Substitutions in a nanobody designed against bacterial FabG

The target is FabG, the 3-oxoacyl-[acyl-carrier-protein] reductase of bacterial fatty acid synthesis. The site combines a largely polar helix with neighbouring loops that present hydrophobic and aromatic side chains.

Target sequence: MANLKGKVAVVTGSSRGIGAAIAQRLAADGAAVVVNYVASADKAQAVVERIRQAGGKAVAIQADMGDWSQAQMLVQKAVPEYGRLDILVNNAVQEVGREPIEDLTEEFTHKQFAVNVIGPIAAMQAAAPLLPEGGRIINISSCVTVHPVPWSTVYSATKAGIEAATRSLAAELGPRNITVNTIGVGFTKTDLIGTNTKEQDDALIARTPLGRIGEPEDIADAVSLLASSDSRWITGQLVLASGGIVP

Starting nanobody sequence: QVQLVESGGGLVQPGGSLRLSCVASGFPDRILPNLVMGWFRQAPGKEREGLSLIDPADPSRTSYSDSVKGRFTISRDNAKNTVYLQMNSLKPEDTAVYYCVAVVIFATGPESYWGQGTQVTVSS

Predicted structure:
């Protein structure tokens, strides 16, 4: 269990699913957590209340990560709220869809890049001067950048883009002992857990050496590892948290 | 348009054998090697029961439910996009409609495609 007492984390897109689990785990480790949402204020406040009932500290802040200035403002608000910023987790993602090449639009493409790439870069730019020595940036990507699936051209490009940006910023911030890493996530049960049928689950499990479908907490635990002081020699890396899923 | 077409069902005596076939068509050629395929069955008044799956990347990777393990064998011919279920030592309890299933895994999650089913009846 990481010791994050006295630390402050911003987790983008943390009103539900993987982001909510990350926020709750970092709070359980002792961090004060900024929970981020765009539209679901009630879900974000529910995450804050769960953290507070467990004895943690959290606040919910609305910001659209597809907007450069809002992405920066979200990160900057860690200082008036909690006095510092130690951990940035870029988890917000534009909703995934099927993308046959013939169906792509310019508007869809721009929106995906705005939320998945440009917003996280704006957040990292705002975080860099705020992060102390030992700070952490953790970007959430997808295993599809390594194990491709069809009809995900734009989504895959955005996630690969963030993986490349991770390596570059890691090199830049290394002299300050700040690590920058990416977690490539496999298929994970979320609030929509009842939407998979038995054969769909069986198919995912058949391709997963660890023999189960991931939980949001599996990803949250990987984030906690990369936020801890024990990860101080890990930077510029893509770490797959996928149960070993194969193509 | 995507189709899974089962064949090989019929009436058989206890202790007999049948071989079911399922041909996948209408999937883009690029997706066909990524289809996780398998067999389910549904007896009258019962829920659909998963029987066997085969890994598209490694046909030696197979799984079986306890109810059919040792008696049923799944196999796949990737060149024909066909999955087979060899059913030996058939029992009256194996009487059911047998369904072929294919699952495609997209970035949005898995999607299922089902055949119409083929009747297997085991009676003396």
């Amino acid at each position: 269990m990481a010791n994050l007492k006295g630390k402050v984390a911003v987790v983008t897109g943390s009103s539900r699913g993987i982001g909510a689990a990350i926020a709750q785990r970092l709070a359980a480790d002792g961090a004060a957590v900024v929970v981020n949402y765009v539209a679901s204020a009630d879900k974000a406040q529910a995450v804050v209340e769960r953290i507070r009932q467990a004895g943690g500290k959290a606040v919910a802040i609305q910001a659209d990560m597809g907007d450069w200035s809002q992405a920066q403002m979200l990160v900057q608000k860690a200082v008036p709220e909690y006095g510092r910023l130690d951990i940035l987790v870029n988890n917000a993602v534009q909703e995934v869809g099927r993308e046959p090449i013939e169906d792509l639009t310019e508007e869809f493409t721009h929106k995906q890049f705005a939320v998945n790439v440009i917003g996280p870069i704006a957040a990292m730019q705002a975080a860099a001067p705020l992060l102390p020595e030992g700070g952490r940036i953790i970007n959430i990507s997808s295993c599809v950048t390594v194990h491709p699936v069809p009809w995900s051209t734009v989504y895959s490009a955005t996630k690969a883009g963030i993986e490349a940006a991770t390596r570059s910023l890691a090199a830049e911030l290394g002299p300050r002992n700040i690590t920058v890493n990416t977690i490539g996530v496999g298929f994970t049960k979320t609030d929509l857990i009842g939407t998979n049928t038995k054969e769909q689950d069986d198919a995912l499990i058949a391709r997963t050496p660890l023999g189960r479908i991931g939980e949001p907490e599996d990803i949250a635990d990987a984030v906690s590892l990369l936020a801890s002081s024990d990860s101080r020699w890990i930077t510029g890396q893509l770490v797959l948290a996928s149960g070993g899923i194969v193509p | 348009q995507v189709q899974l077409v089962e064949s090989g069902g019929g009436l058989v005596q206890p202790g007999g054998s049948l071989r079911l076939s399922c041909v996948a068509s209408g999937f883009p050629d690029r997706i066909l090697p990524n289809l996780v395929m398998g067999w389910f069955r549904q007896a009258p008044g019962k829920e659909r029961e998963g029987l066997s799956l085969i890994d598209p990347a490694d046909p030696s990777r197979t799984s079986y439910s306890d109810s059919v393990k040792g008696r049923f064998t799944i196999s796949r011919d990737n060149a024909k996009n066909t999955v087979y279920l060899q059913m030996n030592s058939l029992k009256p309890e194996d009487t059911a409609v047998y369904y072929c299933v294919a699952v495609v895994i997209f970035a949005t999650g898995p999607e299922s495609y089902w055949g119409q089913g083929t009747q297997v009846t085991v009676s003396s």

Numbering is sequential along each chain and follows no antibody scheme. On FabG, the helix carries Glu199, Gln200, Ala203, Leu204 and Arg207, while the loops supply Val96 to Arg98, Pro150, Trp151, Phe187 and Pro247. Structures and outcomes are computed, not measured, with each effect on binding judged from the modelled interface. Every step alters the parent, the best nanobody so far, and is compared with it.

In step 1, Phe106→Leu in CDR3 is predicted to strengthen binding and is kept. The phenylalanine lies against target Arg98, Pro150 and Trp151, whereas leucine meets only the latter pair. The backbone of binder Pro33 also gains a hydrogen bond to target Arg207. The smaller side chain may let the loops settle more comfortably.

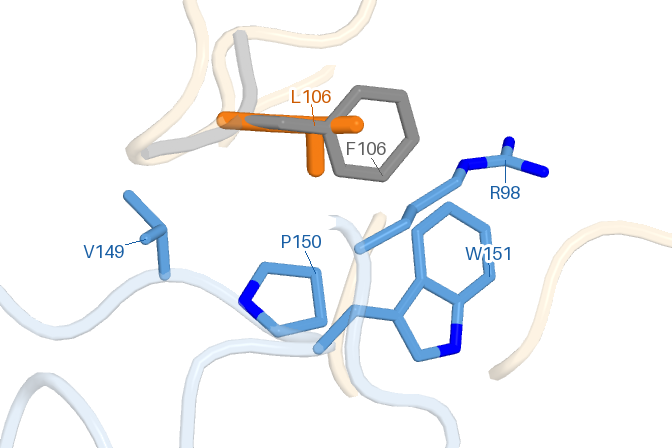
Phe106→Leu beside target Arg98, Pro150 and Trp151, with the old side chain gray, the new one orange and target residues blue. The close-ups each come from a single predicted structure, whose polar contacts are dashed; the text follows the consensus of the predictions, so the two can differ.

Step 2, Arg30→Tyr in CDR1, gives a large predicted gain and is carried forward. Arginine only grazes target Pro150, but tyrosine rests against Pro150 and Trp151 and hydrogen-bonds to the latter. An aromatic ring with a polar tip plausibly suits these ring-shaped residues, outweighing the loss of the Pro33 bond and of contact between binder Pro110 and target Asn196.

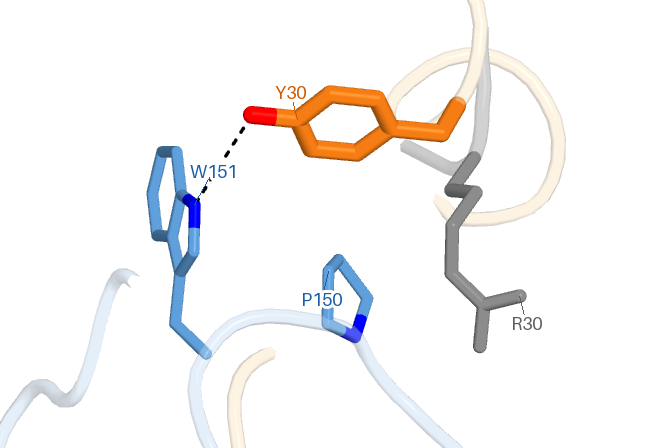
Arg30→Tyr with target Pro150 and Trp151.

With Ile31→Leu + Val104→Leu in step 3, predicted affinity rises, and both join the parent. In CDR1, Leu31 retains the contacts of isoleucine with target Pro150 and Trp151. In CDR3, Leu104 just reaches target Trp151, where valine has no persistent partner. The bond from binder Pro33 to target Arg207 returns. A better hydrophobic fit is possible, but neither substitution can be credited alone.

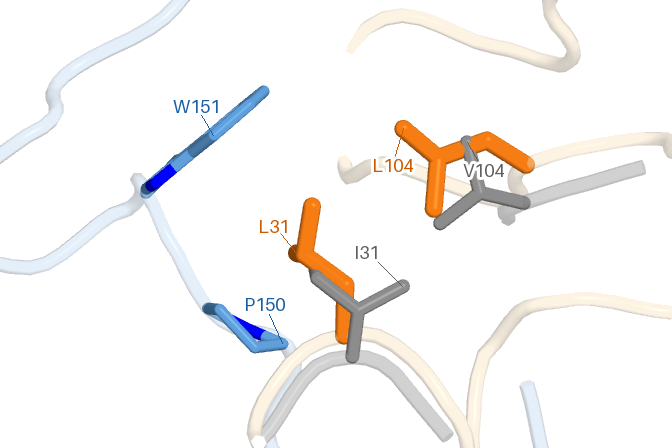
Ile31→Leu + Val104→Leu near target Pro150 and Trp151.

Step 4, Glu111→Lys in CDR3, is predicted to be neutral, so the parent stands. The salt bridge to target Arg98 disappears, and lysine merely brushes target Gln200. Binder Tyr113 also loses its hydrogen bond to Arg98, and binder Ala107 leaves target Tyr155. The contacts do not explain why these losses cost so little.

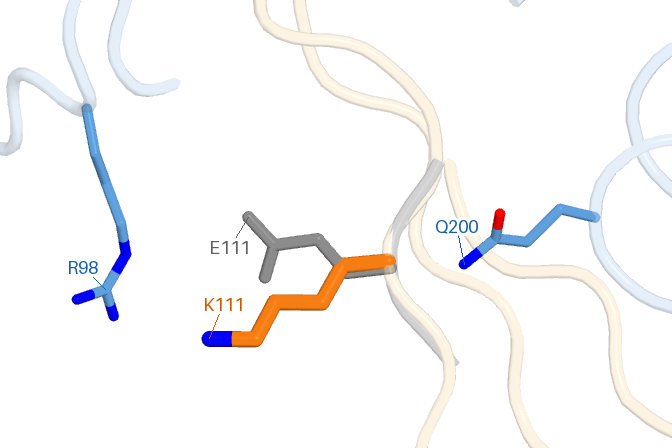
Glu111→Lys with target Arg98 and Gln200.

In step 5, Val103→Lys in CDR3 is predicted to weaken binding greatly and is rejected. Valine sits against the target helix at Glu199, Gln200 and Ala203. The lysine variant cannot be placed reliably, so its contacts are unknown. A long, charged side chain probably does not fit here, despite the nearby glutamate.

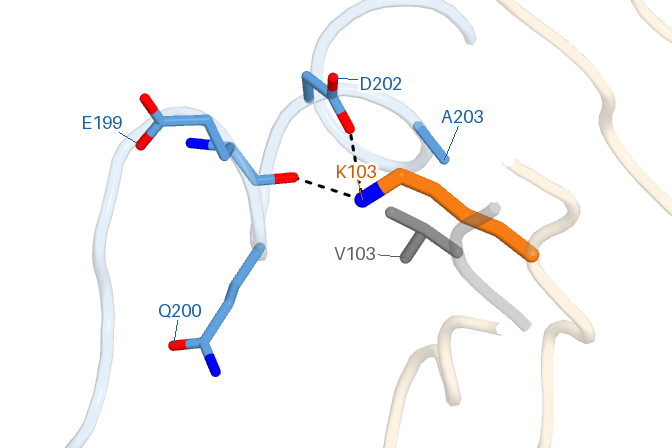
Val103→Lys alongside target Glu199, Gln200, Asp202 and Ala203.

Step 6, Pro56→Leu + Pro59→Asp in CDR2, is predicted to be beneficial, and the pair is retained. Position 56 skims target Arg207 both before and after, and position 59 makes no lasting contact in either form. Arg207 does, however, gain a hydrogen bond to the backbone of binder Leu35 and close contact with binder Asp55. Binder Tyr30 stops lying against target Trp151 but keeps its hydrogen bond. The benefit may be indirect, with replacement of one or both prolines letting the loop adjust around Arg207.

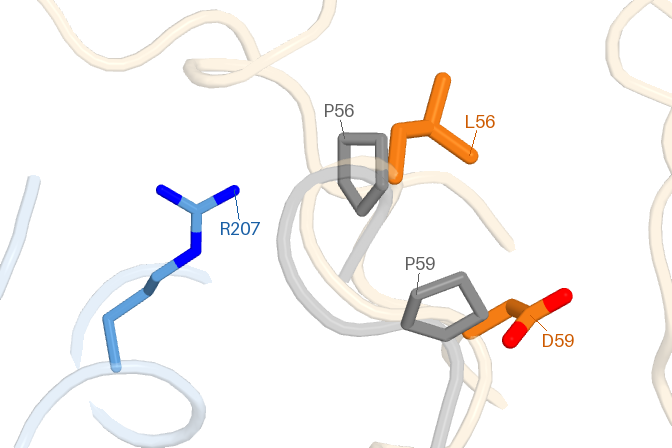
Pro56→Leu + Pro59→Asp with target Arg207.

For Val36→Trp in CDR1, step 7, predicted affinity is lower, and valine stays. Tryptophan keeps the contacts with target Ala203 and Arg207 and adds Ala206. However, binder Leu35 and Asp55 lose their new contacts with Arg207, and binder Asn34 trades its hydrogen bond to the target Pro247 backbone for contact with Val149. The bulky ring seems to displace more useful interactions than it adds.

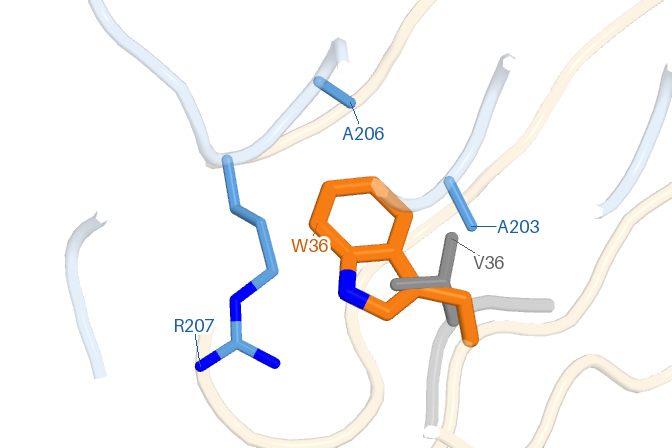
Val36→Trp beside target Ala203, Ala206 and Arg207.

Step 8, Tyr30→Trp + Pro33→Trp in CDR1, brings a predicted loss and is not adopted. Binder Trp30 still meets target Pro150 but lacks the hydrogen bond to Trp151, while position 33 keeps its backbone bond to target Arg207. Among other shifts, binder Leu104 moves onto Trp151, Leu31 leaves it, and Asn34 loses its bond to target Pro247. The missing hydroxyl or the added bulk at either position could be responsible.

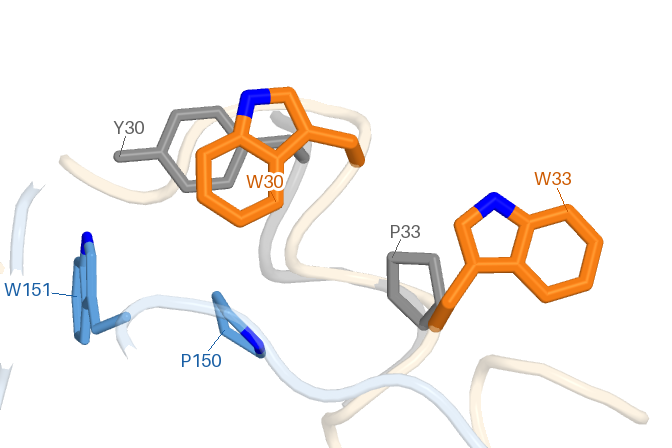
Tyr30→Trp + Pro33→Trp with target Pro150 and Trp151.

In step 9, Pro110→Asp + Glu111→Ile in CDR3 is predicted to be strongly deleterious and is discarded. Aspartate keeps the contact and backbone bond with target Gln200 but loses Leu204, and isoleucine touches target Arg98 without a salt bridge. Hydrogen bonds from binder Tyr30, Asn34 and Leu35 also vanish. Because the salt bridge appears dispensable in step 4, suspicion falls on removing the rigid, nonpolar proline, although that change is not tested alone.

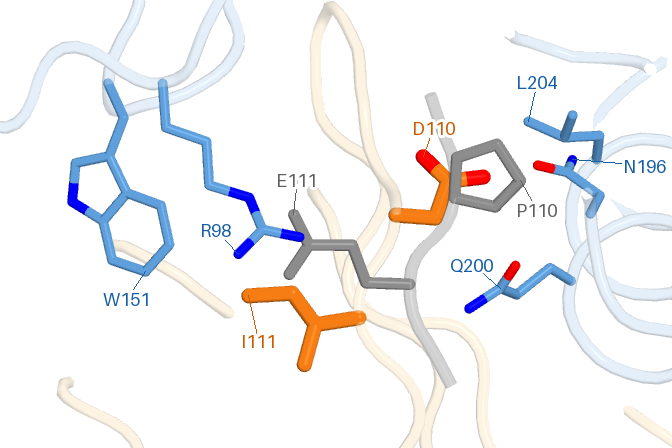
Pro110→Asp + Glu111→Ile among target Arg98, Gln200 and Leu204.

With Ile105→Trp in CDR3, step 10, predicted affinity falls sharply, so isoleucine remains. It nestles among target Phe187, Ala203, Leu204 and Pro247, whereas tryptophan meets Phe187, Leu204 and Arg207. Binder Pro110 loses its bond to target Gln200 and its contact with Leu204, and binder Asn34 loses its bond to Pro247. This hydrophobic pocket appears too small for an indole ring.

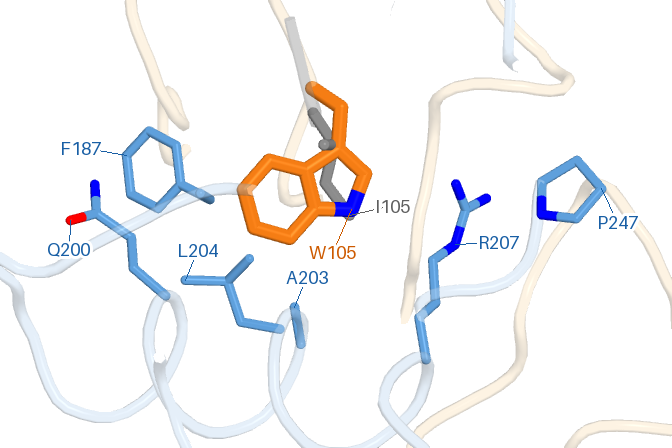
Ile105→Trp among target Phe187, Ala203, Leu204, Arg207 and Pro247.

Step 11, Thr108→Ile in CDR3, leaves predicted affinity essentially unchanged and is not kept. Both side chains lie against target Val96 and Gly97, which suggests that the threonine hydroxyl contributes little.

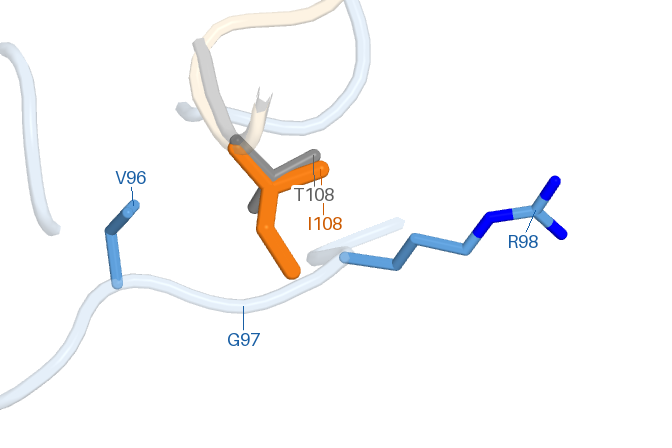
Thr108→Ile next to target Val96, Gly97 and Arg98.

Tyr30→Pro + Val101→Ala, step 12, produces a large predicted loss and is dropped. In CDR1, proline gives up the contact with target Pro150 and the hydrogen bond to Trp151. In CDR3, alanine falls short of target Glu199, which valine reaches. Other contacts rearrange too, and since each substitution removes a direct interaction, their shares cannot be separated.

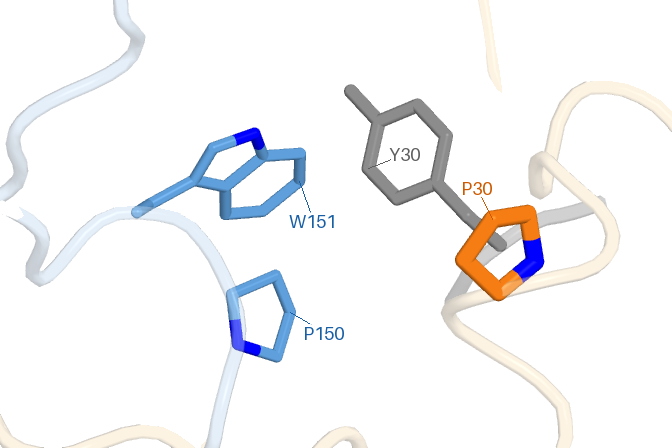
Tyr30→Pro with target Pro150 and Trp151.

In step 13, Thr108→Arg is predicted to be neutral, and threonine is retained. Arginine preserves the contacts with target Val96 and Gly97 and extends to Arg98 without evident benefit. Together with step 11, this suggests a roomy position that is fairly indifferent to chemistry.

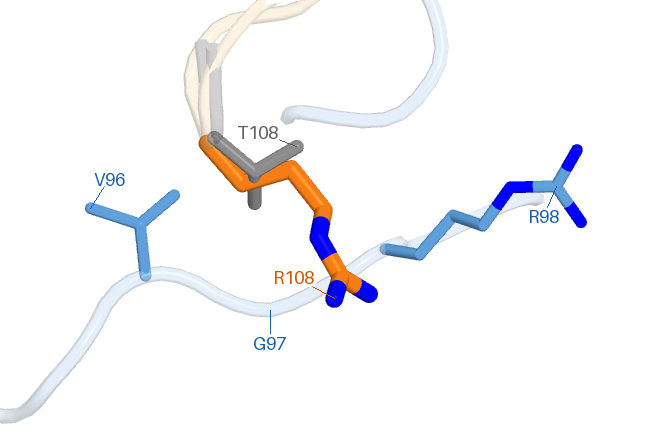
Thr108→Arg next to target Val96, Gly97 and Arg98.

Step 14, Asn34→Asp + Ser112→Arg, is predicted to weaken binding severely and is rejected. In the parent, Asn34 of CDR1 hydrogen-bonds to the backbone of target Pro247, and Ser112 of CDR3 to target Glu199 and Gln200. The variant yields no trustworthy model of the complex. Aspartate lacks the amide hydrogen-bond donor, and arginine may crowd the helix, so either could contribute.

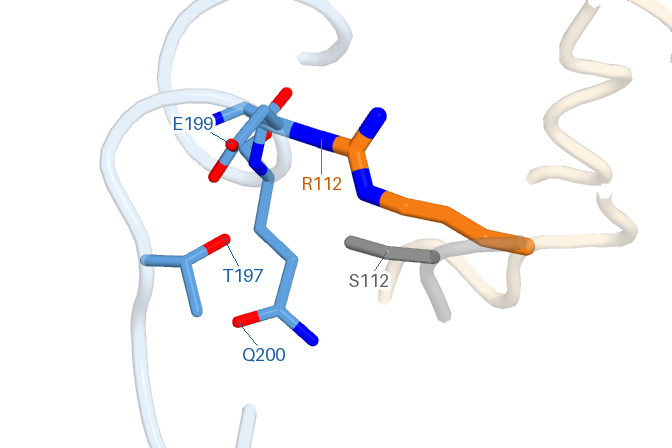
Ser112→Arg near target Thr197, Glu199 and Gln200.

The best design in the series is the step 6 variant, whose predicted affinity is much higher than that of the start and whose interface is modelled with confidence. It carries Arg30→Tyr + Ile31→Leu + Pro56→Leu + Pro59→Asp + Val104→Leu + Phe106→Leu.

Final nanobody sequence: QVQLVESGGGLVQPGGSLRLSCVASGFPDYLLPNLVMGWFRQAPGKEREGLSLIDLADDSRTSYSDSVKGRFTISRDNAKNTVYLQMNSLKPEDTAVYYCVAVLILATGPESYWGQGTQVTVSS

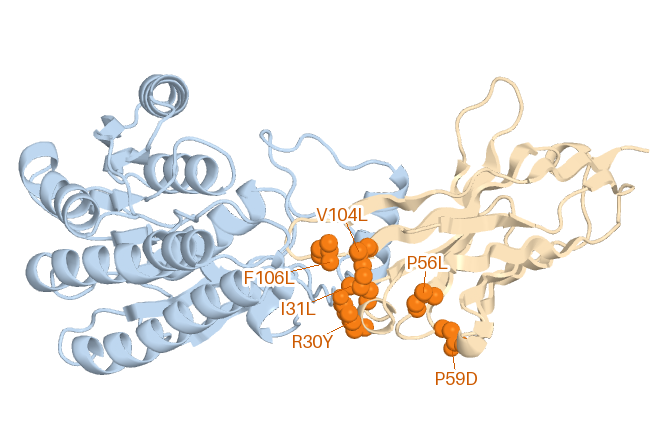
The final complex, with FabG pale blue, the nanobody pale orange and side chains that differ from the start as orange spheres.

The predictions favor a binder that covers target Pro150 and Trp151 with a hydrogen-bonding tyrosine at position 30 and aliphatic side chains at 31 and 106. Along the target helix they favor compact nonpolar residues, namely binder Val36, Val103, Ile105 and probably Pro110. Polar contacts surround this core in the best model: binder Asp55 and the CDR1 backbone engage target Arg207, binder Asn34 bonds to target Pro247, and binder Ser112 to target Glu199 and Gln200. Binder position 108 tolerates isoleucine or arginine, and 111 tolerates lysine. The predictions argue against tryptophan at 36 or 105 and lysine at 103 and, on the weaker evidence of paired substitutions, against replacing binder Tyr30, Asn34, Val101, Pro110 or Ser112.